# Mutating an antibody Fv against a putative sigma-54 modulation protein

One lysine stands out on the helical face of this target: in the starting model, a histidine, an aspartate and a serine from a single antibody loop all converge on it. The target is a putative sigma-54 modulation protein from Lacibacter cauensis, or possibly one domain of it.

Target sequence: MTVKIQTVRFDADAKLIEYVKQRVQKLYNFHDRITKVDVFLKLDNVVHNIKDKVAEIKVHVPKQHLFVKQTSKSFEQSFDEALDSLITQLKRKKEKQYDL

Starting Fv: VH: EVKLHQSGAELVNPGASVKISCKAPGYSLTGGNMEWVKQRPGHGLEWIGEILIGIDIENYNEKFKDKATFTADTSSNTAYMQLSSLTSDDSAVYYCAKKLVNYWGQGTTVTVSS VL: DIELTQSPSSMYASLGERVTITCKASQDIRNSVNWFQQKPGKSPKTLIYHTDSLMDGVPSRFSGSGSGQDYSLIISSLEFEDMGIYYCLQNKNTPYTFGGGTKLELK

This is the structural model for those sequences.
Amino acid sequence: MTVKIQTVRFDADAKLIEYVKQRVQKLYNFHDRITKVDVFLKLDNVVHNIKDKVAEIKVHVPKQHLFVKQTSKSFEQSFDEALDSLITQLKRKKEKQYDL
Amino acid sequence: EVKLHQSGAELVNPGASVKISCKAPGYSLTGGNMEWVKQRPGHGLEWIGEILIGIDIENYNEKFKDKATFTADTSSNTAYMQLSSLTSDDSAVYYCAKKLVNYWGQGTTVTVSS
Amino acid sequence: DIELTQSPSSMYASLGERVTITCKASQDIRNSVNWFQQKPGKSPKTLIYHTDSLMDGVPSRFSGSGSGQDYSLIISSLEFEDMGIYYCLQNKNTPYTFGGGTKLELK
């Protein structure tokens, strides 16, 4: 599983990058054939919005990909909420067959 | 189906060290994590920590950070836990587990003589 | 650390009875709860992961439910082979933590 983490228009500290790298590994509990994970951490450009920390996650599995986006007051919270959404989607695919 | 296979029981003196192996024949260690769990009679289960071999990260429960050391040898598909400065409180059954939700090793009993 | 309070600590139940074991977390664990069965002298066996996903080979009389801080393991109709000790585990945040266990004995 290849993990690529990109930040857009801000400098992420090492603790945030390590937080993401470690937690993304939990996806392997829900799918053994993940080939690549792209994580994008962004600041939203909406004026007067205190919930401006965006986390986007794209997960590549055979034949398809899954994508989620979450926004909150912190990158850690946004990433964790995005991860929860991905887990739900991966569980549904396992229940219905993996090749859909 | 291939399971996790742990090294055999250990009887050791106080102050010694022991190294427990956990082998996963036919199953790659580099995906996800390998975790370690302690069980003492009457004390339930305690999470010692994990090694994420594919990204070379180790997370220890604070209670065990000065007690346990995780290593792995990907060429032999084997994970290790070393326990140091053993005391009677370290007498327990130790398990390795891949993703806690999938596979558990058979356990390794460590007995520290008094 | 996230504490899990498991209830009851022990119980007696009759064959065919519906059994419910609860696990309360000290904070929201976002469905990151797993349930294990352990028989004497054996390794733990995973029954349910991520609140309600049944492991392959586990009988359908086992189910899980809950959200937030409150989770349950349910055995719809108890069978003799279901005797043992049951544990919950949260794997939302490190250190991962287990409940204290529930010993289930035949009445």

All structures and outcomes here are computed predictions, with nothing measured at the bench. H: and L: mark the antibody's heavy and light chains, target residues have no prefix, and numbering runs sequentially along each chain.

## Design 1: H:G32Y

H:G32Y puts a large ring in CDR-H1, where glycine only grazes Q25 and Y28. The mutation is predicted to diminish binding. The tyrosine rests against Y28, but contacts shift elsewhere, with H:I57 trading Q22 for K21. The added bulk may nudge the Fv out of position.

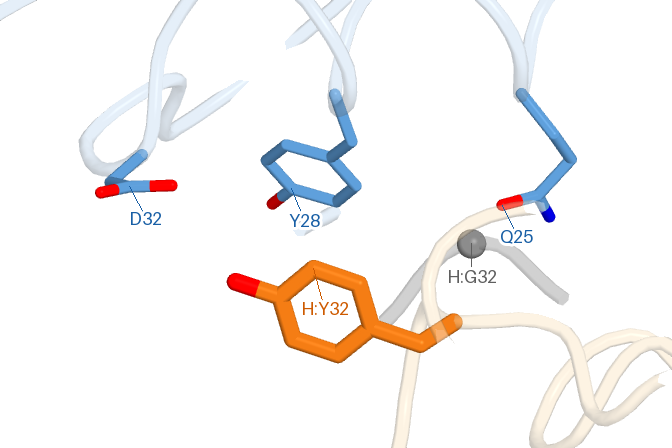
H:G32Y beside Q25, Y28 and D32, with the old side chain gray, the new one orange and target residues blue. Each close-up shows one of several predicted models, with close polar atoms joined by dashes; the text counts only contacts that most of the models share.

## Design 2: L:R30H and L:K92Y

L:R30H replaces a CDR-L1 arginine that forms a salt bridge with D84. L:K92Y replaces a CDR-L3 lysine that makes backbone hydrogen bonds to R23 and K26 while holding a like charge near R23. Together they are predicted to diminish binding sharply. No reliable pose emerges, so contacts cannot apportion the loss.

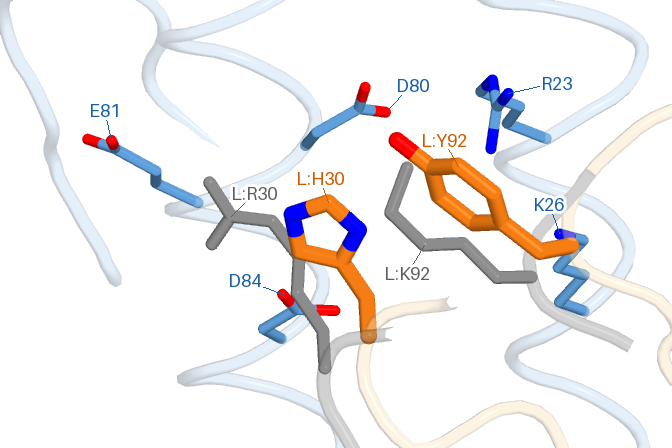
L:K92Y and L:R30H with R23, K26, D80, E81 and D84.

## Design 3: L:R30N

L:R30N alone exchanges the partner of D84 for a small, neutral amide. Predicted binding diminishes greatly, and the Fv's placement is again uncertain. Asparagine may be too short and polar to cover the surface that arginine reaches.

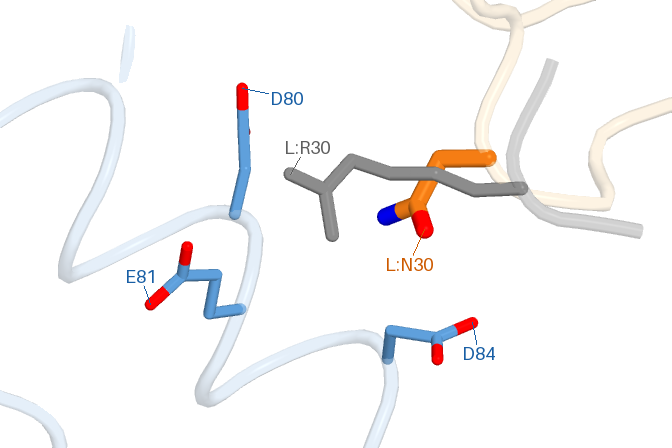
L:R30N with D80, E81 and D84.

## Design 4: H:G31P and H:L100N

H:G31P changes a CDR-H1 glycine that brushes Y28, and H:L100N changes a CDR-H3 leucine with no lasting target contact. The pair is predicted to boost binding and replaces the start as the best design so far.

Proline now sits against Y28, and asparagine against N29. Proline may also stiffen its loop, while the amide plausibly suits a polar neighbour better than leucine does. Their contributions cannot be separated.

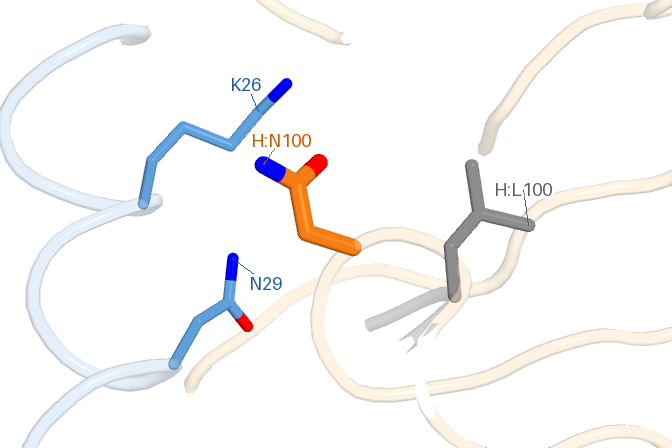
H:L100N with K26 and N29.

## Design 5: H:G54S, H:K99G and L:K92Y

H:G54S adds a hydroxyl at a CDR-H2 position lacking stable contact. H:K99G removes a CDR-H3 lysine that touches N29 and pairs with D32. L:K92Y replaces the lysine beside R23. The combination boosts predicted binding, and all three mutations are carried forward.

The serine hydrogen-bonds to Q25, and the tyrosine keeps the backbone bond to R23 without the like charge. Glycine gives up the D32 salt bridge and only skims N29. A new hydrogen bond and less repulsion may outweigh that loss, though no single mutation can claim the gain.

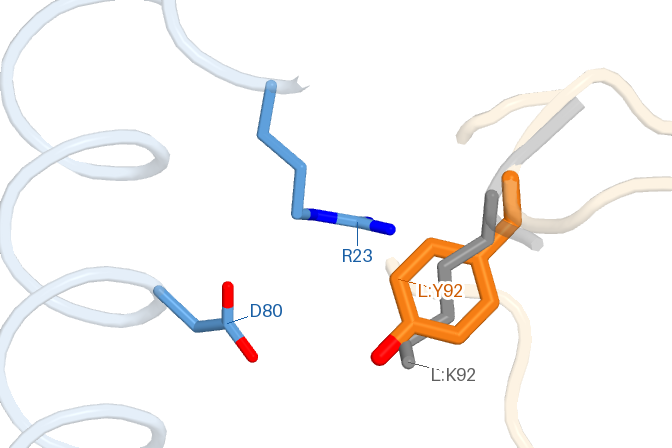
L:K92Y with R23 and D80.

## Design 6: H:P31D, H:N100S and L:S53T

H:P31D puts a charge where proline meets Y28. H:N100S shortens a residue that touches N29 and shares a backbone hydrogen bond with it. L:S53T adds a methyl to the CDR-L2 serine bonded to K91, the lysine that loop surrounds. Binding is predicted to diminish severely. The complex is too uncertain to show which change is responsible.

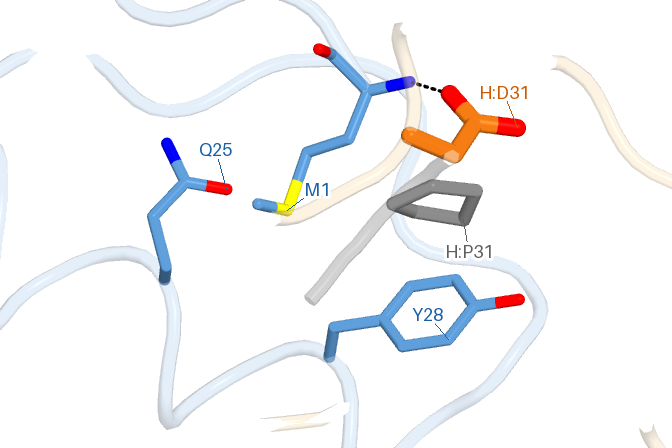
H:P31D with M1, Q25 and Y28.

## Design 7: H:P31G and H:N100L

H:P31G and H:N100L restore the starting residues at the positions contacting Y28 and N29. This reversal is predicted to diminish binding. Glycine hardly reaches Y28 and leucine finds no steady partner, while L:Y96 loses its bond to K26. New bonds from L:Y49 to K94 and L:Y92 to K26 apparently do not compensate, which supports keeping the proline and asparagine pair.

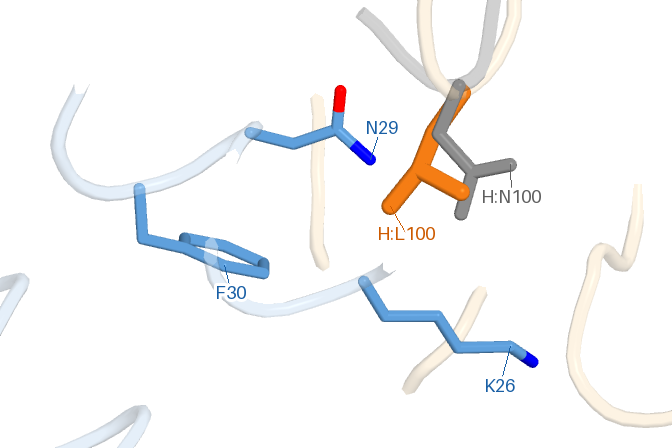
H:N100L with K26, N29 and F30.

## Design 8: H:N100S, L:H50D and L:N93Q

H:N100S trims the neighbour of N29, and L:N93Q lengthens a CDR-L3 residue hydrogen-bonded to R23. L:H50D replaces the CDR-L2 histidine that nestles against F30, I87 and K91 and hydrogen-bonds to that lysine. The set is predicted to diminish binding drastically, leaving no dependable pose. A carboxylate beside nonpolar F30 and I87 is a plausible cost, but it is not tested alone.

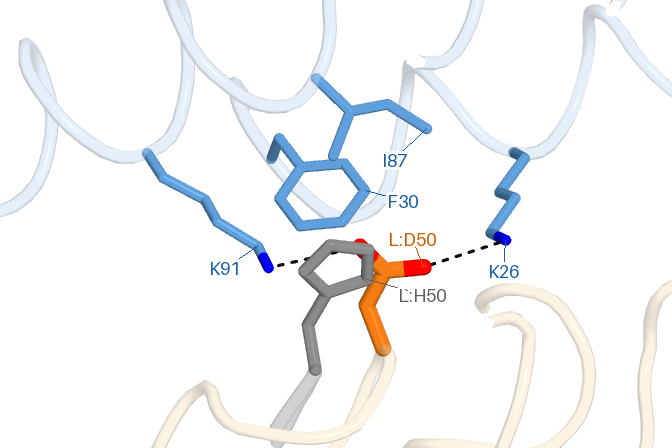
L:H50D with K26, F30, I87 and K91.

## Design 9: H:L52I and H:S54V

In CDR-H2, H:L52I reshapes a leucine lying against Q22 and Q25, while H:S54V replaces the serine bonded to Q25. Modelled binding diminishes. Isoleucine keeps both neighbours, but valine has no hydroxyl and scarcely meets Q25. The lost hydrogen bond is the likelier cause, although altered branching at H:52 could contribute.

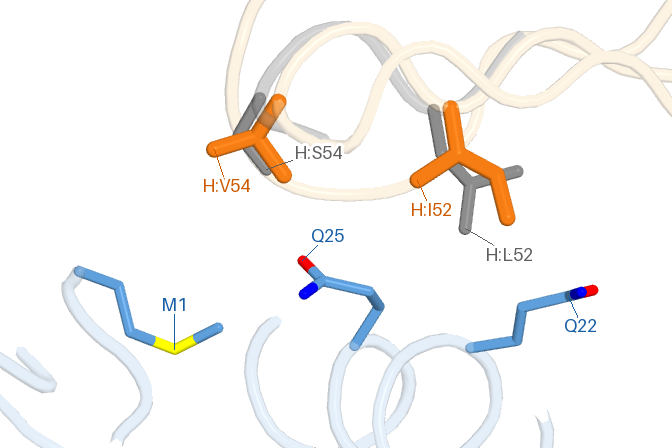
H:L52I and H:S54V with M1, Q22 and Q25.

## Design 10: L:Y49D

L:Y49D replaces a framework tyrosine that leans on F30. This one mutation is predicted to diminish binding greatly. Aspartate makes only glancing contact with F30 and K91, and an added bond from H:N100 to N29 does not rescue it. F30 probably needs a broad, largely nonpolar partner.

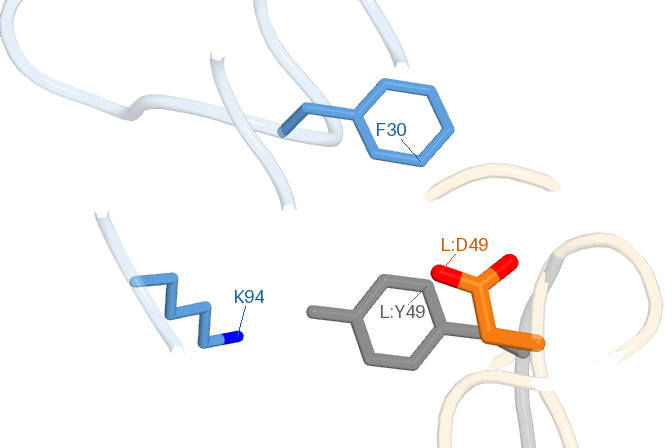
L:Y49D with F30 and K94.

## Design 11: H:N100I, L:R30H and L:Y92W

H:N100I removes the amide next to N29, L:R30H replaces the arginine paired with D84, and L:Y92W enlarges the residue with a backbone bond to R23. The prediction is for strongly diminished binding.

Histidine hydrogen-bonds to D84, and tryptophan adds contact with D80 and a backbone bond to K26, but isoleucine holds nothing consistently. Losing the N29 contact or shortening L:30 may cost more than the larger ring supplies.

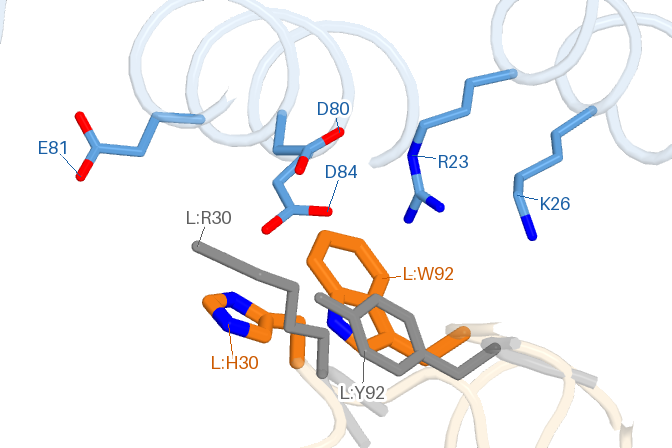
L:Y92W and L:R30H with R23, K26, D80, E81 and D84.

## Design 12: L:Y96L

L:Y96L replaces a CDR-L3 tyrosine that hydrogen-bonds to K26. Predicted binding is essentially unchanged, so the best design so far keeps its tyrosine. Leucine makes no persistent contact, but L:Y92 gains a backbone bond to K26, H:P31 reaches M1, and L:D56 bonds to Y98. The original bond seems dispensable or readily offset.

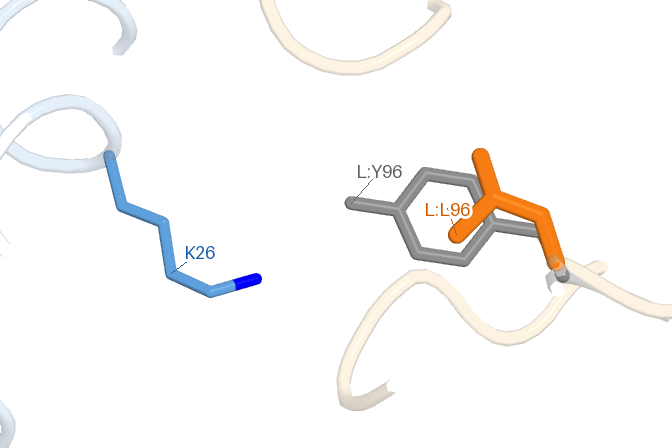
L:Y96L with K26.

## Design 13: L:R30L

L:R30L puts a nonpolar side chain in place of the arginine salt-bridged to D84. The mutation is predicted to boost binding, making this the best design so far.

Leucine lies across D80, E81 and D84, while L:N31 and L:H50 now hydrogen-bond to D84. L:Y92 gains a backbone bond to K26, although bonds from H:G32 to Q25 and L:Y96 to K26 disappear. Given the result with asparagine, this position seems to value aliphatic surface, which arginine's stem also offers, above charge.

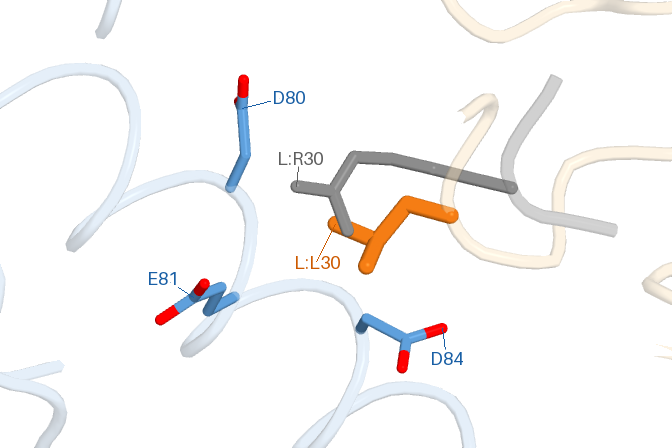
L:R30L with D80, E81 and D84.

## Design 14: L:L30H and L:S53E

L:L30H replaces the leucine spanning D80, E81 and D84, and L:S53E turns the serine bonded to K91 into an acid. Together they diminish predicted binding by a wide margin.

Histidine engages only D84, which loses its bond to L:N31. Glutamate forms a salt bridge with K91 but approaches negatively charged E95, and L:H50 no longer presses against K91. Narrower coverage, repulsion or disturbed packing could each contribute.

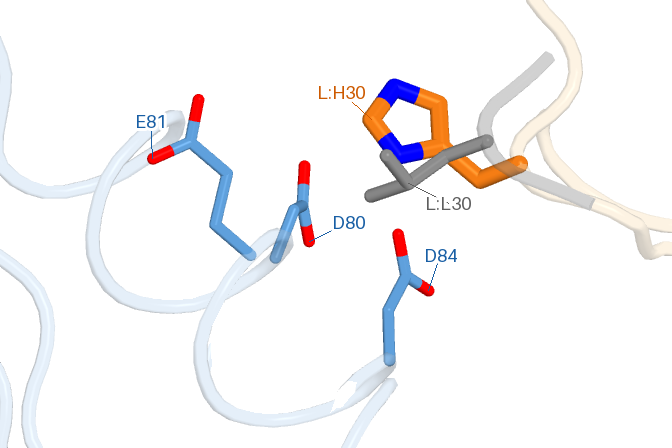
L:L30H with D80, E81 and D84.

## Design 15: H:P31G, H:I55L and L:L30R

H:P31G removes the proline at Y28, H:I55L alters a CDR-H2 isoleucine touching K21 and Q22, and L:L30R returns arginine to the acidic patch. Binding is predicted to diminish steeply.

The D84 salt bridge returns, but glycine only brushes Y28, and H:L55 meets V3 and K21. H:L52 and H:I57 also lose Q22, and H:S54 loses its bond to Q25. A loosened CDR-H2 probably adds to the cost of the reversions.

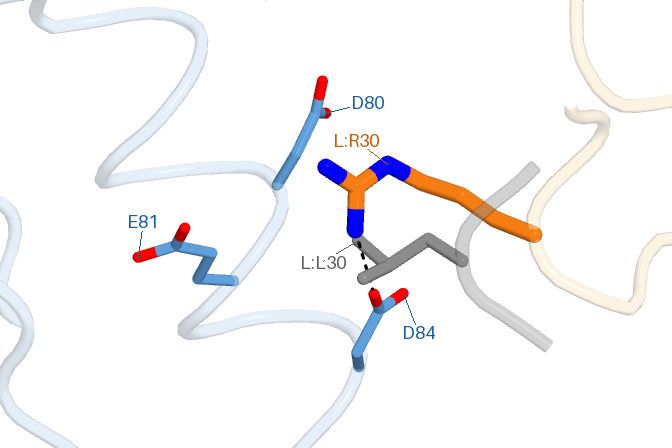
L:L30R with D80, E81 and D84.

## The best design and what the target wants

Design 13 is the best overall. It carries H:G31P, H:G54S, H:K99G, H:L100N, L:R30L and L:K92Y, which together are predicted to boost binding greatly over the start, with a confidently modelled interface.

Final Fv: VH: EVKLHQSGAELVNPGASVKISCKAPGYSLTPGNMEWVKQRPGHGLEWIGEILISIDIENYNEKFKDKATFTADTSSNTAYMQLSSLTSDDSAVYYCAKGNVNYWGQGTTVTVSS VL: DIELTQSPSSMYASLGERVTITCKASQDILNSVNWFQQKPGKSPKTLIYHTDSLMDGVPSRFSGSGSGQDYSLIISSLEFEDMGIYYCLQNYNTPYTFGGGTKLELK

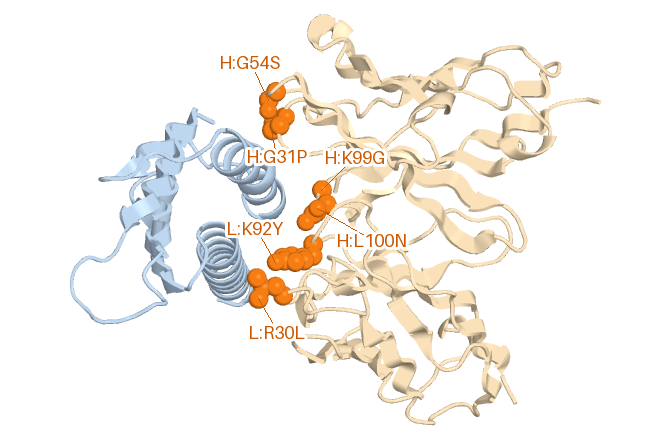
The whole final complex, with the target pale blue, the binder pale orange and side chains that differ from the start as orange spheres.

On the light chain, the predictions favor rings at L:49 and L:50 against F30, with L:H50, L:D52 and L:S53 holding K91. At the acidic patch they favor leucine at L:30, with polar neighbours bonding to D84. Near R23 and K26, the preferred design uses neutral hydrogen-bonding residues: L:N91, L:Y92 and L:N93.

On the heavy chain, they favor proline at H:31 against Y28 together with asparagine at H:100 against N29. A small hydroxyl at H:54 suits Q25, while aliphatic H:L52, H:I55 and H:I57 surround Q22 and H:N59 bonds to it.

The clearest things to avoid, each tested alone, are aspartate at L:49, asparagine at L:30 and tyrosine at H:32. Histidine at L:30 and acids at H:31, L:50 or L:53 also fare poorly, though they appear only in combinations. Overall, the predictions favor close packing and neutral hydrogen bonds over extra salt bridges.